# Mutating a minibinder against a Vagococcus ribonuclease HI family protein

The target is a ribonuclease HI family protein from Vagococcus.

Target sequence: MLKIYIDASTKGNPGPSGLGLLYIIDDQQVQMALPASVMSNHEAEFLALQTALEFAIEKNWHHQTTYVYSDSKVVVQTIDKQYTHNKIFKPYLIKIEHLLQKFPIIFIQWLPEAKNKGADNLARQGLAKKLKQKELL

Starting binder sequence: DERKLRRRVLRLLKRGLKYVLERLYGEDGDDDEDEDEIADRARRHVARVAAEAREILRRSSLNGPGRVILSKIIDEFVDEALELIREHQ

Folding the sequences together gives this model.
């Protein structure tokens, strides 16, 4: 069984962003803190989900029951409905739907922010990496 | 056919997990409800969902390997849902 906790952190809205991805597979944890470009907070949450699924597929972890937890109601509801009017979110939805087809068994569920602190901390670390990159340019 | 059965079971499990999380963290204004009562209701719901999923599987014409796979998925759902309830407490 694979568990993935995702979150994003954005300075401003829109602004520079960071992604937090926490994988729990068997008795192992994999932690990722990734810088991301300038985007809205909601777009960053979609990017976090897309990136999480891409990495799991690249690692060949997608052949087991997978639970993904996000504190973004916008993301979870959009995936559940398989529809969005938002022109910014639609490319993400299309890509995420293609990625989900590669997971035999996958659940994407909402979880309150207070229960998602591991991914939140990683997202803030990713943002910090992005902000340091901008200072050095 | 097997894909339809799997989709039916997965939809049931997904709805069950959503209910548990909404019961644990929802805003339905039940502030006076005891934490143990919330957890007990959530556990009973998990048991009902698992029983329904297992009944769908039992009545199906699925072969032995297909039954084993879906049975494992139901067991994993129970384990994950119970862990979420325990972590809330």
């Amino acid at each position: 069984m694979l568990k993935i906790y995702i979150d994003a952190s954005t300075k401003g809205n829109p602004g520079p962003s960071g992604l937090g991805l926490l994988y729990i597979i068997d008795d192992q944890q994999v932690q990722m803190a990734l810088p991301a470009s300038v985007m809205s907070n909601h777009e960053a949450e979609f990017l976090a989900l897309q990136t999480a699924l891409e990495f799991a597929i690249e690692k060949n972890w997608h052949h087991q029951t997978t639970y993904v937890y996000s504190d973004s109601k916008v993301v979870v509801q959009t995936i559940d409905k398989q529809y969005t009017h938002n022109k910014i979110f639609k490319p993400y939805l299309i890509k995420i739907e293609h990625l989900l087809q590669k997971f035999p068994i996958i659940f994407i569920q909402w979880l309150p922010e207070a229960k998602n602190k591991g991914a939140d901390n990683l997202a803030r670390q990713g943002l910090a990496k992005k902000l340091k990159q901008k200072e050095l340019l | 056919d097997e894909r339809k059965l799997r989709r039916r079971v997965l939809r049931l499990l997904k709805r069950g997990l959503k209910y548990v999380l909404e019961r644990l963290y929802g805003e339905d204004g039940d502030d006076d409800e005891d934490e143990d009562e919330i957890a007990d209701r959530a556990r009973r719901h998990v048991a009902r969902v698992a029983a329904e999923a297992r009944e769908i599987l039992r009545r199906s014409s699925l072969n032995g390997p297909g039954r084993v796979i879906l049975s494992k998925i139901i067991d994993e759902f129970v384990d994950e849902a119970l862990e979420l309830i325990r972590e809330h407490q």

Every structure and every effect described here comes from computational prediction rather than measurement.

## Round 1: leucine 13 to histidine, phenylalanine 77 to proline

Problem: The starting binder is the current lead. Its Leu13 rests against target Phe107, and its Phe77 grazes target Tyr67. Is mutating leucine 13 to histidine and phenylalanine 77 to proline predicted to weaken or strengthen association?

Solution: Weaken it greatly, so both mutations are dropped. Both new residues touch target Phe107, but the salt bridge from binder Glu83 to target Lys3 disappears. Proline may distort helix 3, and histidine may be too polar for this spot; their effects cannot be separated.

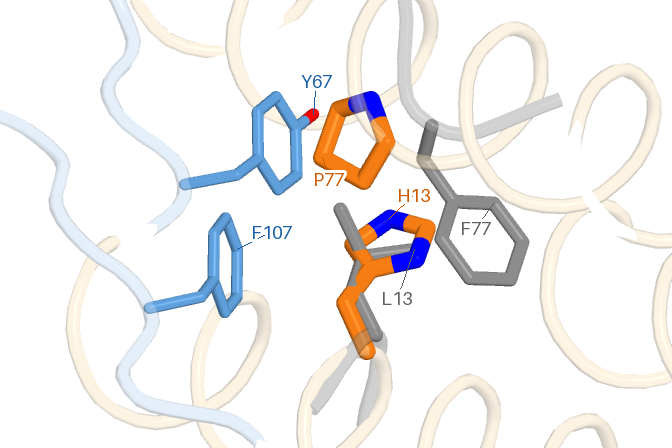
Leucine 13 to histidine and phenylalanine 77 to proline near target Tyr67 and Phe107, with old side chains gray, new ones orange and target residues blue. These views use one predicted model apiece and draw its polar contacts as dashes; the discussion ignores those that don't recur across predictions.

## Round 2: phenylalanine 77 to leucine

Problem: Binder Phe77 only brushes target Tyr67. What does phenylalanine 77 to leucine do to predicted affinity?

Solution: Lowers it sharply, and the lead stays. Leu77 packs against target Phe107, so the contacts do not explain the loss. The phenyl ring may support the binder's own fold.

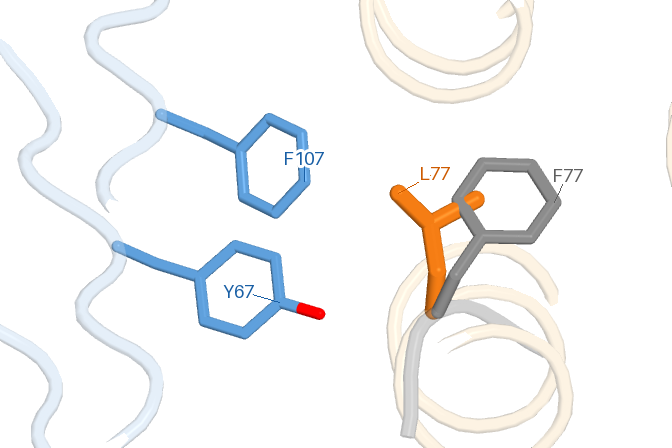
Phenylalanine 77 to leucine, with target Tyr67 and Phe107.

## Round 3: glutamates 80 and 87 to methionine

Problem: Binder Glu80 forms a salt bridge with target Lys3, lies against Tyr67 and hydrogen-bonds to Tyr69. Binder Glu87 has a backbone hydrogen bond with target Lys115. True or false: mutating both to methionine would cost predicted binding.

Solution: True, much is lost, and the pair is discarded. The binder can no longer be placed reliably on the target. Methionine cannot reproduce Glu80's charge pairing, a plausible cause, though neither mutation is tested alone.

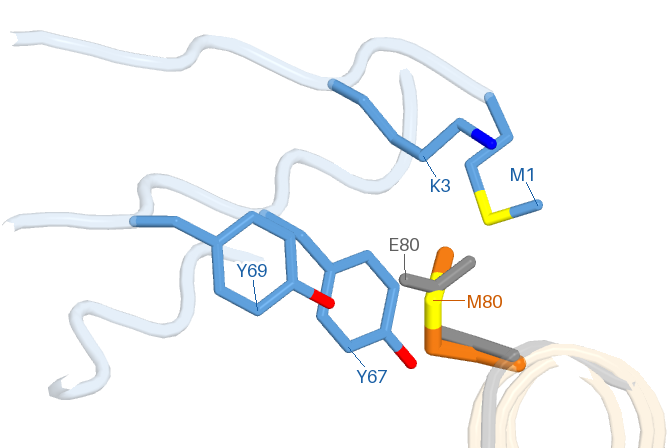
Glutamate 80 to methionine, with target Met1, Lys3, Tyr67 and Tyr69.

## Round 4: glutamate 76 to aspartate

Problem: Binder Glu76 hydrogen-bonds to target Thr65. Does glutamate 76 to aspartate weaken or strengthen the modelled association?

Solution: Weakens it, so glutamate stays. Asp76 merely skims target Met1, Thr65 and Tyr67, and binder Glu83 loses its salt bridge to target Lys3. Aspartate keeps the charge but, one carbon shorter, probably lacks the reach.

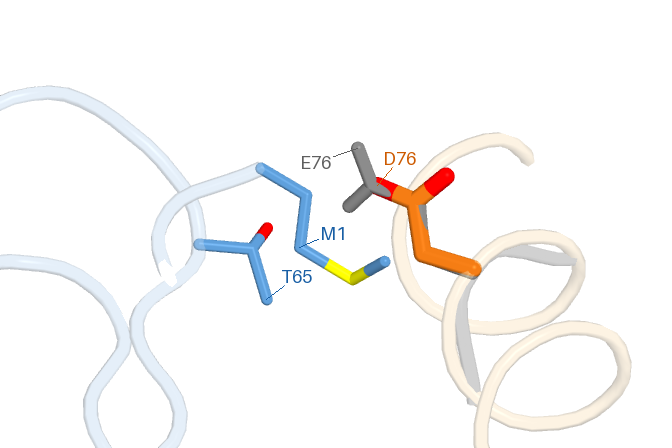
Glutamate 76 to aspartate, with target Met1 and Thr65.

## Round 5: leucine 21 to isoleucine

Problem: Binder Leu21 leans on target Gln109. What does leucine 21 to isoleucine do to computed affinity?

Solution: Raises it, and this variant becomes the current lead. Ile21 touches both Gln109 and Trp110 on the target, although binder Lys14 loses a backbone hydrogen bond to Gln109. Branching closer to the backbone seems to fit this strand better without adding bulk.

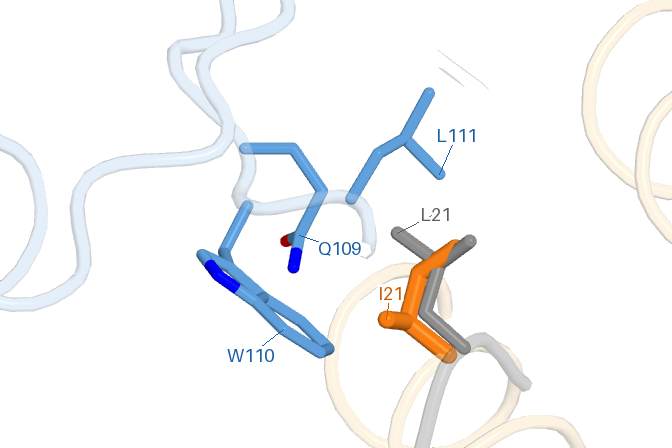
Leucine 21 to isoleucine, with target Gln109, Trp110 and Leu111.

## Round 6: tyrosine 25 to lysine, phenylalanine 77 to tyrosine

Problem: Binder Tyr25 covers target Trp110, Pro112 and Lys115, while binder Phe77 grazes target Tyr67. True or false: tyrosine 25 to lysine with phenylalanine 77 to tyrosine would cost predicted binding.

Solution: True, and neither is kept. Lys25 still touches target Trp110 and Pro112 but brings its positive charge near target Lys73. Tyr77 remains marginal to the interface. Repulsion may contribute, as may an extra hydroxyl disturbing the binder's fold.

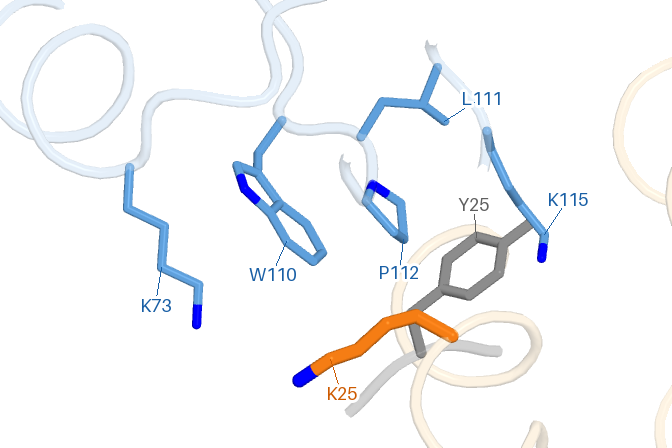
Tyrosine 25 to lysine, with target Lys73, Trp110, Pro112 and Lys115.

## Round 7: leucine 10 to valine, histidine 88 to glutamine

Problem: Binder Leu10 sits against target Ile105, and binder His88 hardly reaches target Lys115. Are leucine 10 to valine and histidine 88 to glutamine expected to weaken or strengthen association?

Solution: They do neither, and the lead is unchanged. Val10 keeps the hydrophobic contact and Gln88 stays peripheral, which may explain the tolerance. Binder Lys14 loses its salt bridge to target Asp80 with no evident net cost.

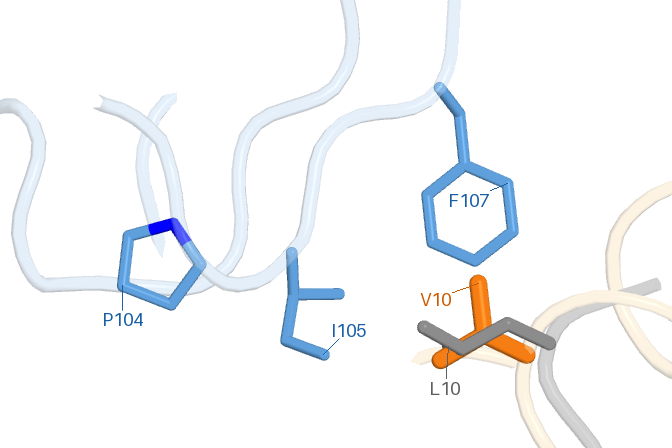
Leucine 10 to valine, with target Pro104, Ile105 and Phe107.

## Round 8: glutamate 76 to tryptophan

Problem: Binder Glu76 makes a hydrogen bond with target Thr65. What does glutamate 76 to tryptophan do to predicted affinity?

Solution: Lowers it steeply, so it is set aside. Trp76 presses on target Thr65 without that bond. Binder Lys14 and Tyr25 gain contacts, while binder Arg6 leaves target Ile105. A bulky ring appears to be a poor substitute for a flexible carboxylate here.

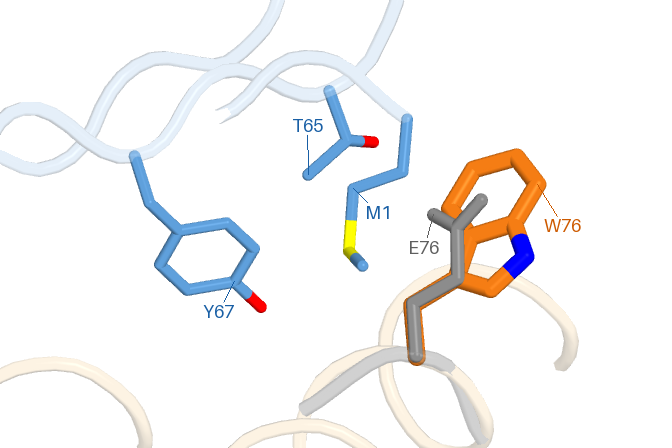
Glutamate 76 to tryptophan, with target Met1, Thr65 and Tyr67.

## Round 9: serine 71 to threonine

Problem: Binder Ser71, in helix 3, has no lasting contact with the target. True or false: serine 71 to threonine would cost predicted binding.

Solution: False; binding is retained, and the lead stays. Thr71 also remains clear of the target, so its extra methyl group probably matters little.

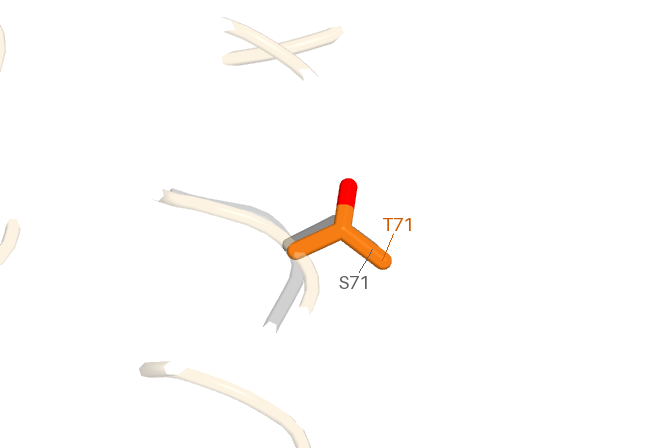
Serine 71 to threonine, with no target residue close enough to draw.

## Round 10: glutamate 76 to aspartate, glutamate 80 to glutamine

Problem: Binder Glu76 bonds to target Thr65, and binder Glu80 engages target Lys3, Tyr67 and Tyr69. Do glutamate 76 to aspartate and glutamate 80 to glutamine weaken or strengthen the computed association?

Solution: They weaken it greatly and are dropped. Asp76 trades its bond for contact with target Met1. Gln80 keeps both target tyrosines, including the hydrogen bond, but loses the Lys3 salt bridge. Aspartate alone cost less on the earlier lead, suggesting that the charge at 80 matters.

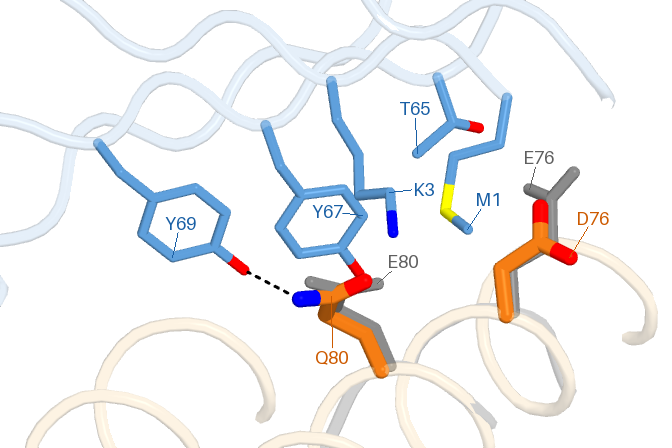
Glutamate 80 to glutamine and glutamate 76 to aspartate, with target Met1, Lys3, Thr65, Tyr67 and Tyr69.

## Round 11: isoleucine 21 to serine, glutamate 80 to tyrosine

Problem: Binder Ile21 rests on target Gln109 and Trp110, and binder Glu80 links target Lys3, Tyr67 and Tyr69. What do isoleucine 21 to serine and glutamate 80 to tyrosine do to predicted affinity?

Solution: They lower it drastically, and the lead stays. No dependable bound arrangement emerges. Serine offers little packing surface and tyrosine no negative charge, so either could be responsible.

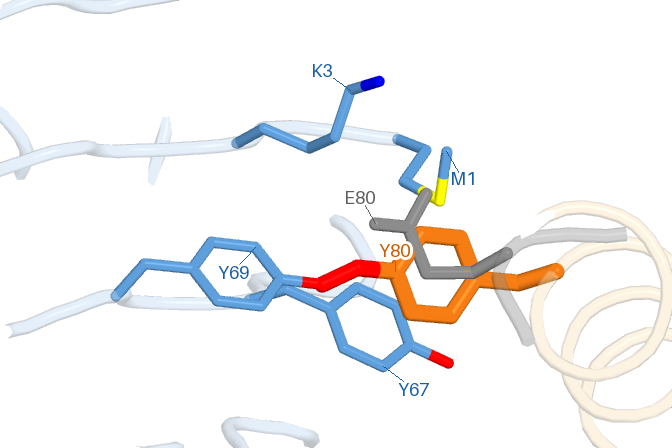
Glutamate 80 to tyrosine, with target Met1, Lys3, Tyr67 and Tyr69.

## Round 12: isoleucine 73 to leucine

Problem: Binder Ile73 nestles against target Ile105. True or false: isoleucine 73 to leucine would cost modelled binding.

Solution: True, so isoleucine stays. Leu73 reaches target Phe107 as well, but binder Arg6 and Leu10 lose target Ile105, and binder Lys14 loses its salt bridge. Leucine's different branching may nudge helix 1 out of position.

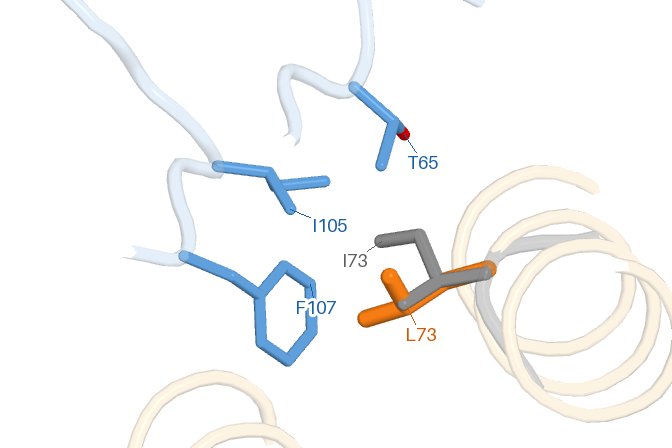
Isoleucine 73 to leucine, with target Thr65, Ile105 and Phe107.

## Round 13: isoleucine 21 and tyrosine 25 to phenylalanine

Problem: Binder Ile21 touches target Gln109 and Trp110, and binder Tyr25 touches target Trp110, Pro112 and Lys115. Is mutating both to phenylalanine predicted to weaken or strengthen association?

Solution: Weaken it, and the pair is discarded. Phe25 keeps tyrosine's partners, while Phe21 adds target Tyr69 and Leu111. The broader contact does not explain the decline, though a ring at 21 may crowd the site.

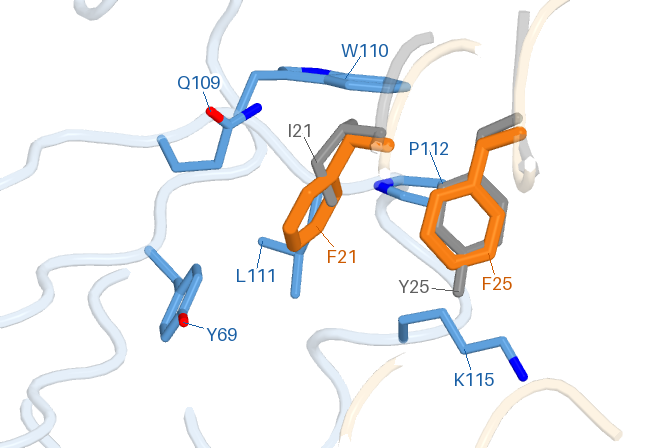
Isoleucine 21 and tyrosine 25 to phenylalanine, with target Tyr69, Gln109, Trp110, Leu111, Pro112 and Lys115.

## Round 14: lysine 18 to proline

Problem: Binder Lys18, in helix 1, only brushes target Gln109. What does lysine 18 to proline do to expected affinity?

Solution: Lowers it severely, so lysine stays. Pro18 is just as marginal, but binder Lys14 loses its salt bridge to target Asp80. Lacking a backbone amide hydrogen, proline probably disrupts the helix that carries many of the contacts.

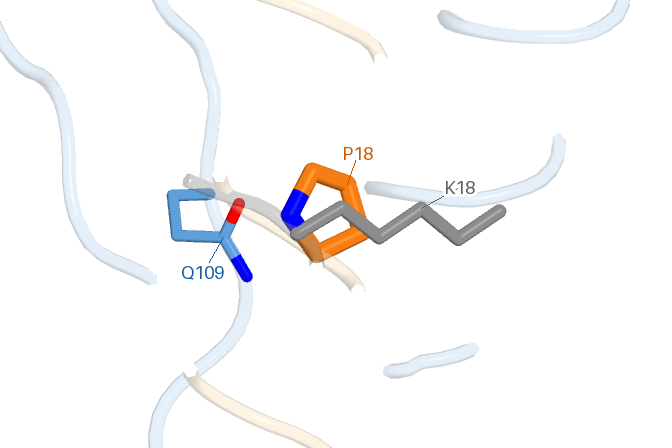
Lysine 18 to proline, with target Gln109.

## Round 15: isoleucine 73 to leucine, glutamate 76 to histidine

Problem: Binder Ile73 contacts target Ile105, and binder Glu76 bonds to target Thr65. True or false: isoleucine 73 to leucine with glutamate 76 to histidine would cost predicted binding.

Solution: True, by a wide margin, and neither is kept. Leu73 again adds target Phe107 while binder Arg6 and Leu10 leave target Ile105. His76 preserves a hydrogen bond to target Thr65, yet the loss exceeds that from leucine alone. Glutamate's charge and shape may therefore matter along with its bond.

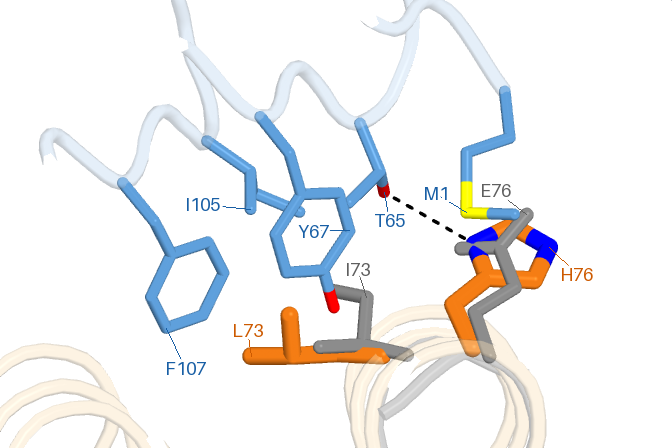
Glutamate 76 to histidine and isoleucine 73 to leucine, with target Thr65, Ile105 and Phe107.

## Round 16: lysine 14 to histidine

Problem: Binder Lys14 forms a salt bridge with target Asp80 and lies against target Phe107. Does lysine 14 to histidine weaken or strengthen the predicted association?

Solution: Strengthens it, giving a new current lead. His14 keeps target Phe107, hydrogen-bonds to target Asp80 and Gln109, and adds a backbone bond to Gln109. Binder Lys18 takes over the salt bridge, and binder Leu10 and Ile21 gain packing. The compact ring apparently links two polar partners while leaving room for the neighboring lysine.

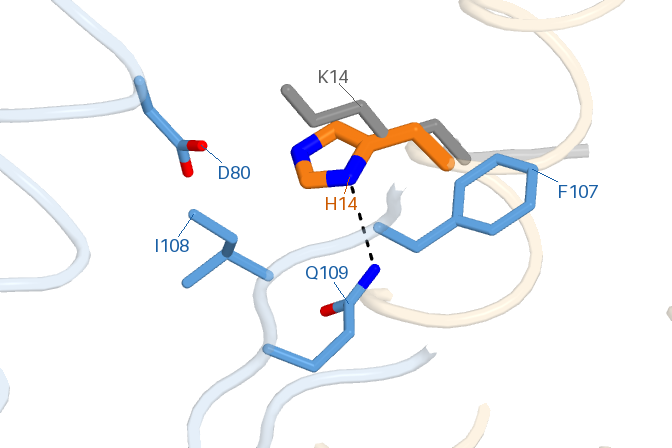
Lysine 14 to histidine, with target Asp80, Phe107, Ile108 and Gln109.

## Round 17: isoleucine 73 to valine, leucine 84 to histidine

Problem: Binder Ile73 rests on target Ile105, while binder Leu84 now scarcely meets target Tyr69. What do isoleucine 73 to valine and leucine 84 to histidine do to computed affinity?

Solution: They raise it, and both join the current lead. Val73 contacts target Ile105 and Phe107, and His84 both packs against and hydrogen-bonds to target Tyr69. Valine keeps isoleucine's branching with less bulk, and histidine offers a partner for tyrosine's hydroxyl. Either or both could supply the gain.

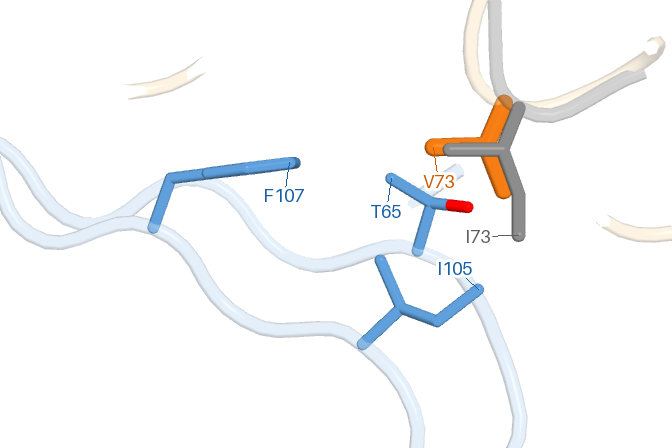
Isoleucine 73 to valine, with target Thr65, Ile105 and Phe107.

## Round 18: tyrosine 25 to phenylalanine

Problem: Binder Tyr25 now lies on target Pro112 and Lys115. True or false: tyrosine 25 to phenylalanine would cost predicted binding.

Solution: False; binding holds, and the lead is unchanged. Phe25 keeps both contacts and adds target Leu111. The hydroxyl seems dispensable, which points toward Phe21 as the trouble in round 13, although that lead was different.

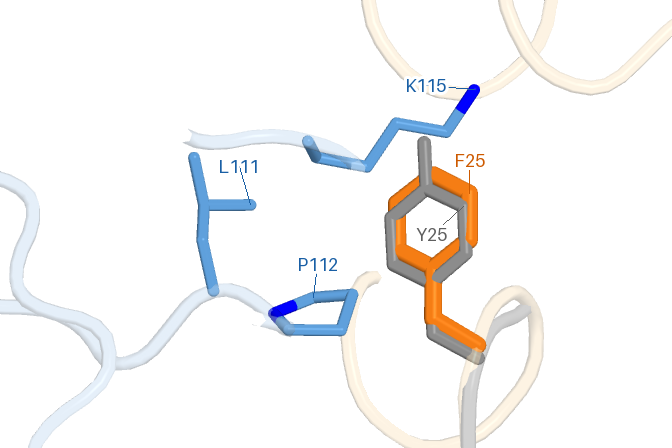
Tyrosine 25 to phenylalanine, with target Leu111, Pro112 and Lys115.

## Round 19: lysine 18 to arginine

Problem: Binder Lys18 has a salt bridge to target Asp80 and a backbone hydrogen bond with target Gln109. Does lysine 18 to arginine weaken or strengthen the modelled association?

Solution: Does neither, so lysine stays. Arg18 keeps the salt bridge and hydrogen-bonds to target Gln109 and the backbone of target Ile108. The added bonds bring no clear gain, perhaps because either residue supplies the useful charge.

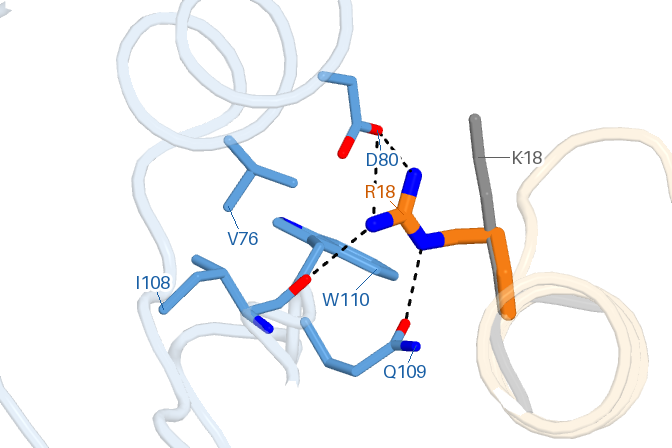
Lysine 18 to arginine, with target Asp80, Ile108 and Gln109.

## What this target wants from a binder

The best design is the round 17 lead, carrying leucine 21 to isoleucine, lysine 14 to histidine, isoleucine 73 to valine and leucine 84 to histidine. It is predicted to bind far better than the starting design, through a confidently modelled interface.

Final binder sequence: DERKLRRRVLRLLHRGLKYVIERLYGEDGDDDEDEDEIADRARRHVARVAAEAREILRRSSLNGPGRVILSKVIDEFVDEALEHIREHQ

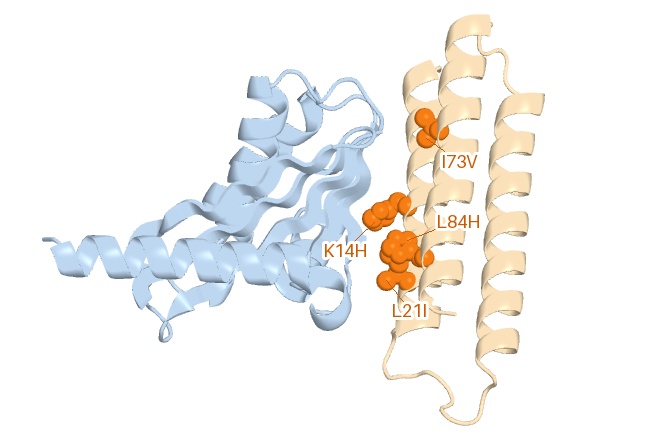
The final complex, with the target pale blue, the binder pale orange and side chains that differ from the start as orange spheres.

The predictions favor two intact helices laid against the target's strands. Binder Leu10, Leu13 and Val73 cover the hydrophobic patch at target Ile105 and Phe107, with binder Leu17 against target Tyr67 and Gln109. Along helix 1, they favor histidine at 14 and a positive side chain at 18 for target Asp80 and Gln109, isoleucine at 21 beside target Trp110, and an aromatic ring at 25 over target Pro112.

On helix 3, they favor glutamate at 76 for target Thr65 and at 80 for target Lys3 and Tyr69, with binder Glu83 also pairing with Lys3. Valine at 73 and histidine at 84 are supported as a pair, and phenylalanine at 77 is worth keeping despite its slight contact.

The predictions argue against proline within these helices, replacing glutamate at 76 or 80, and leucine at 73 or 77. More tentatively, they disfavor a bulky ring at 21 and a positive charge at 25. Extra contacts alone do not reliably improve predicted binding.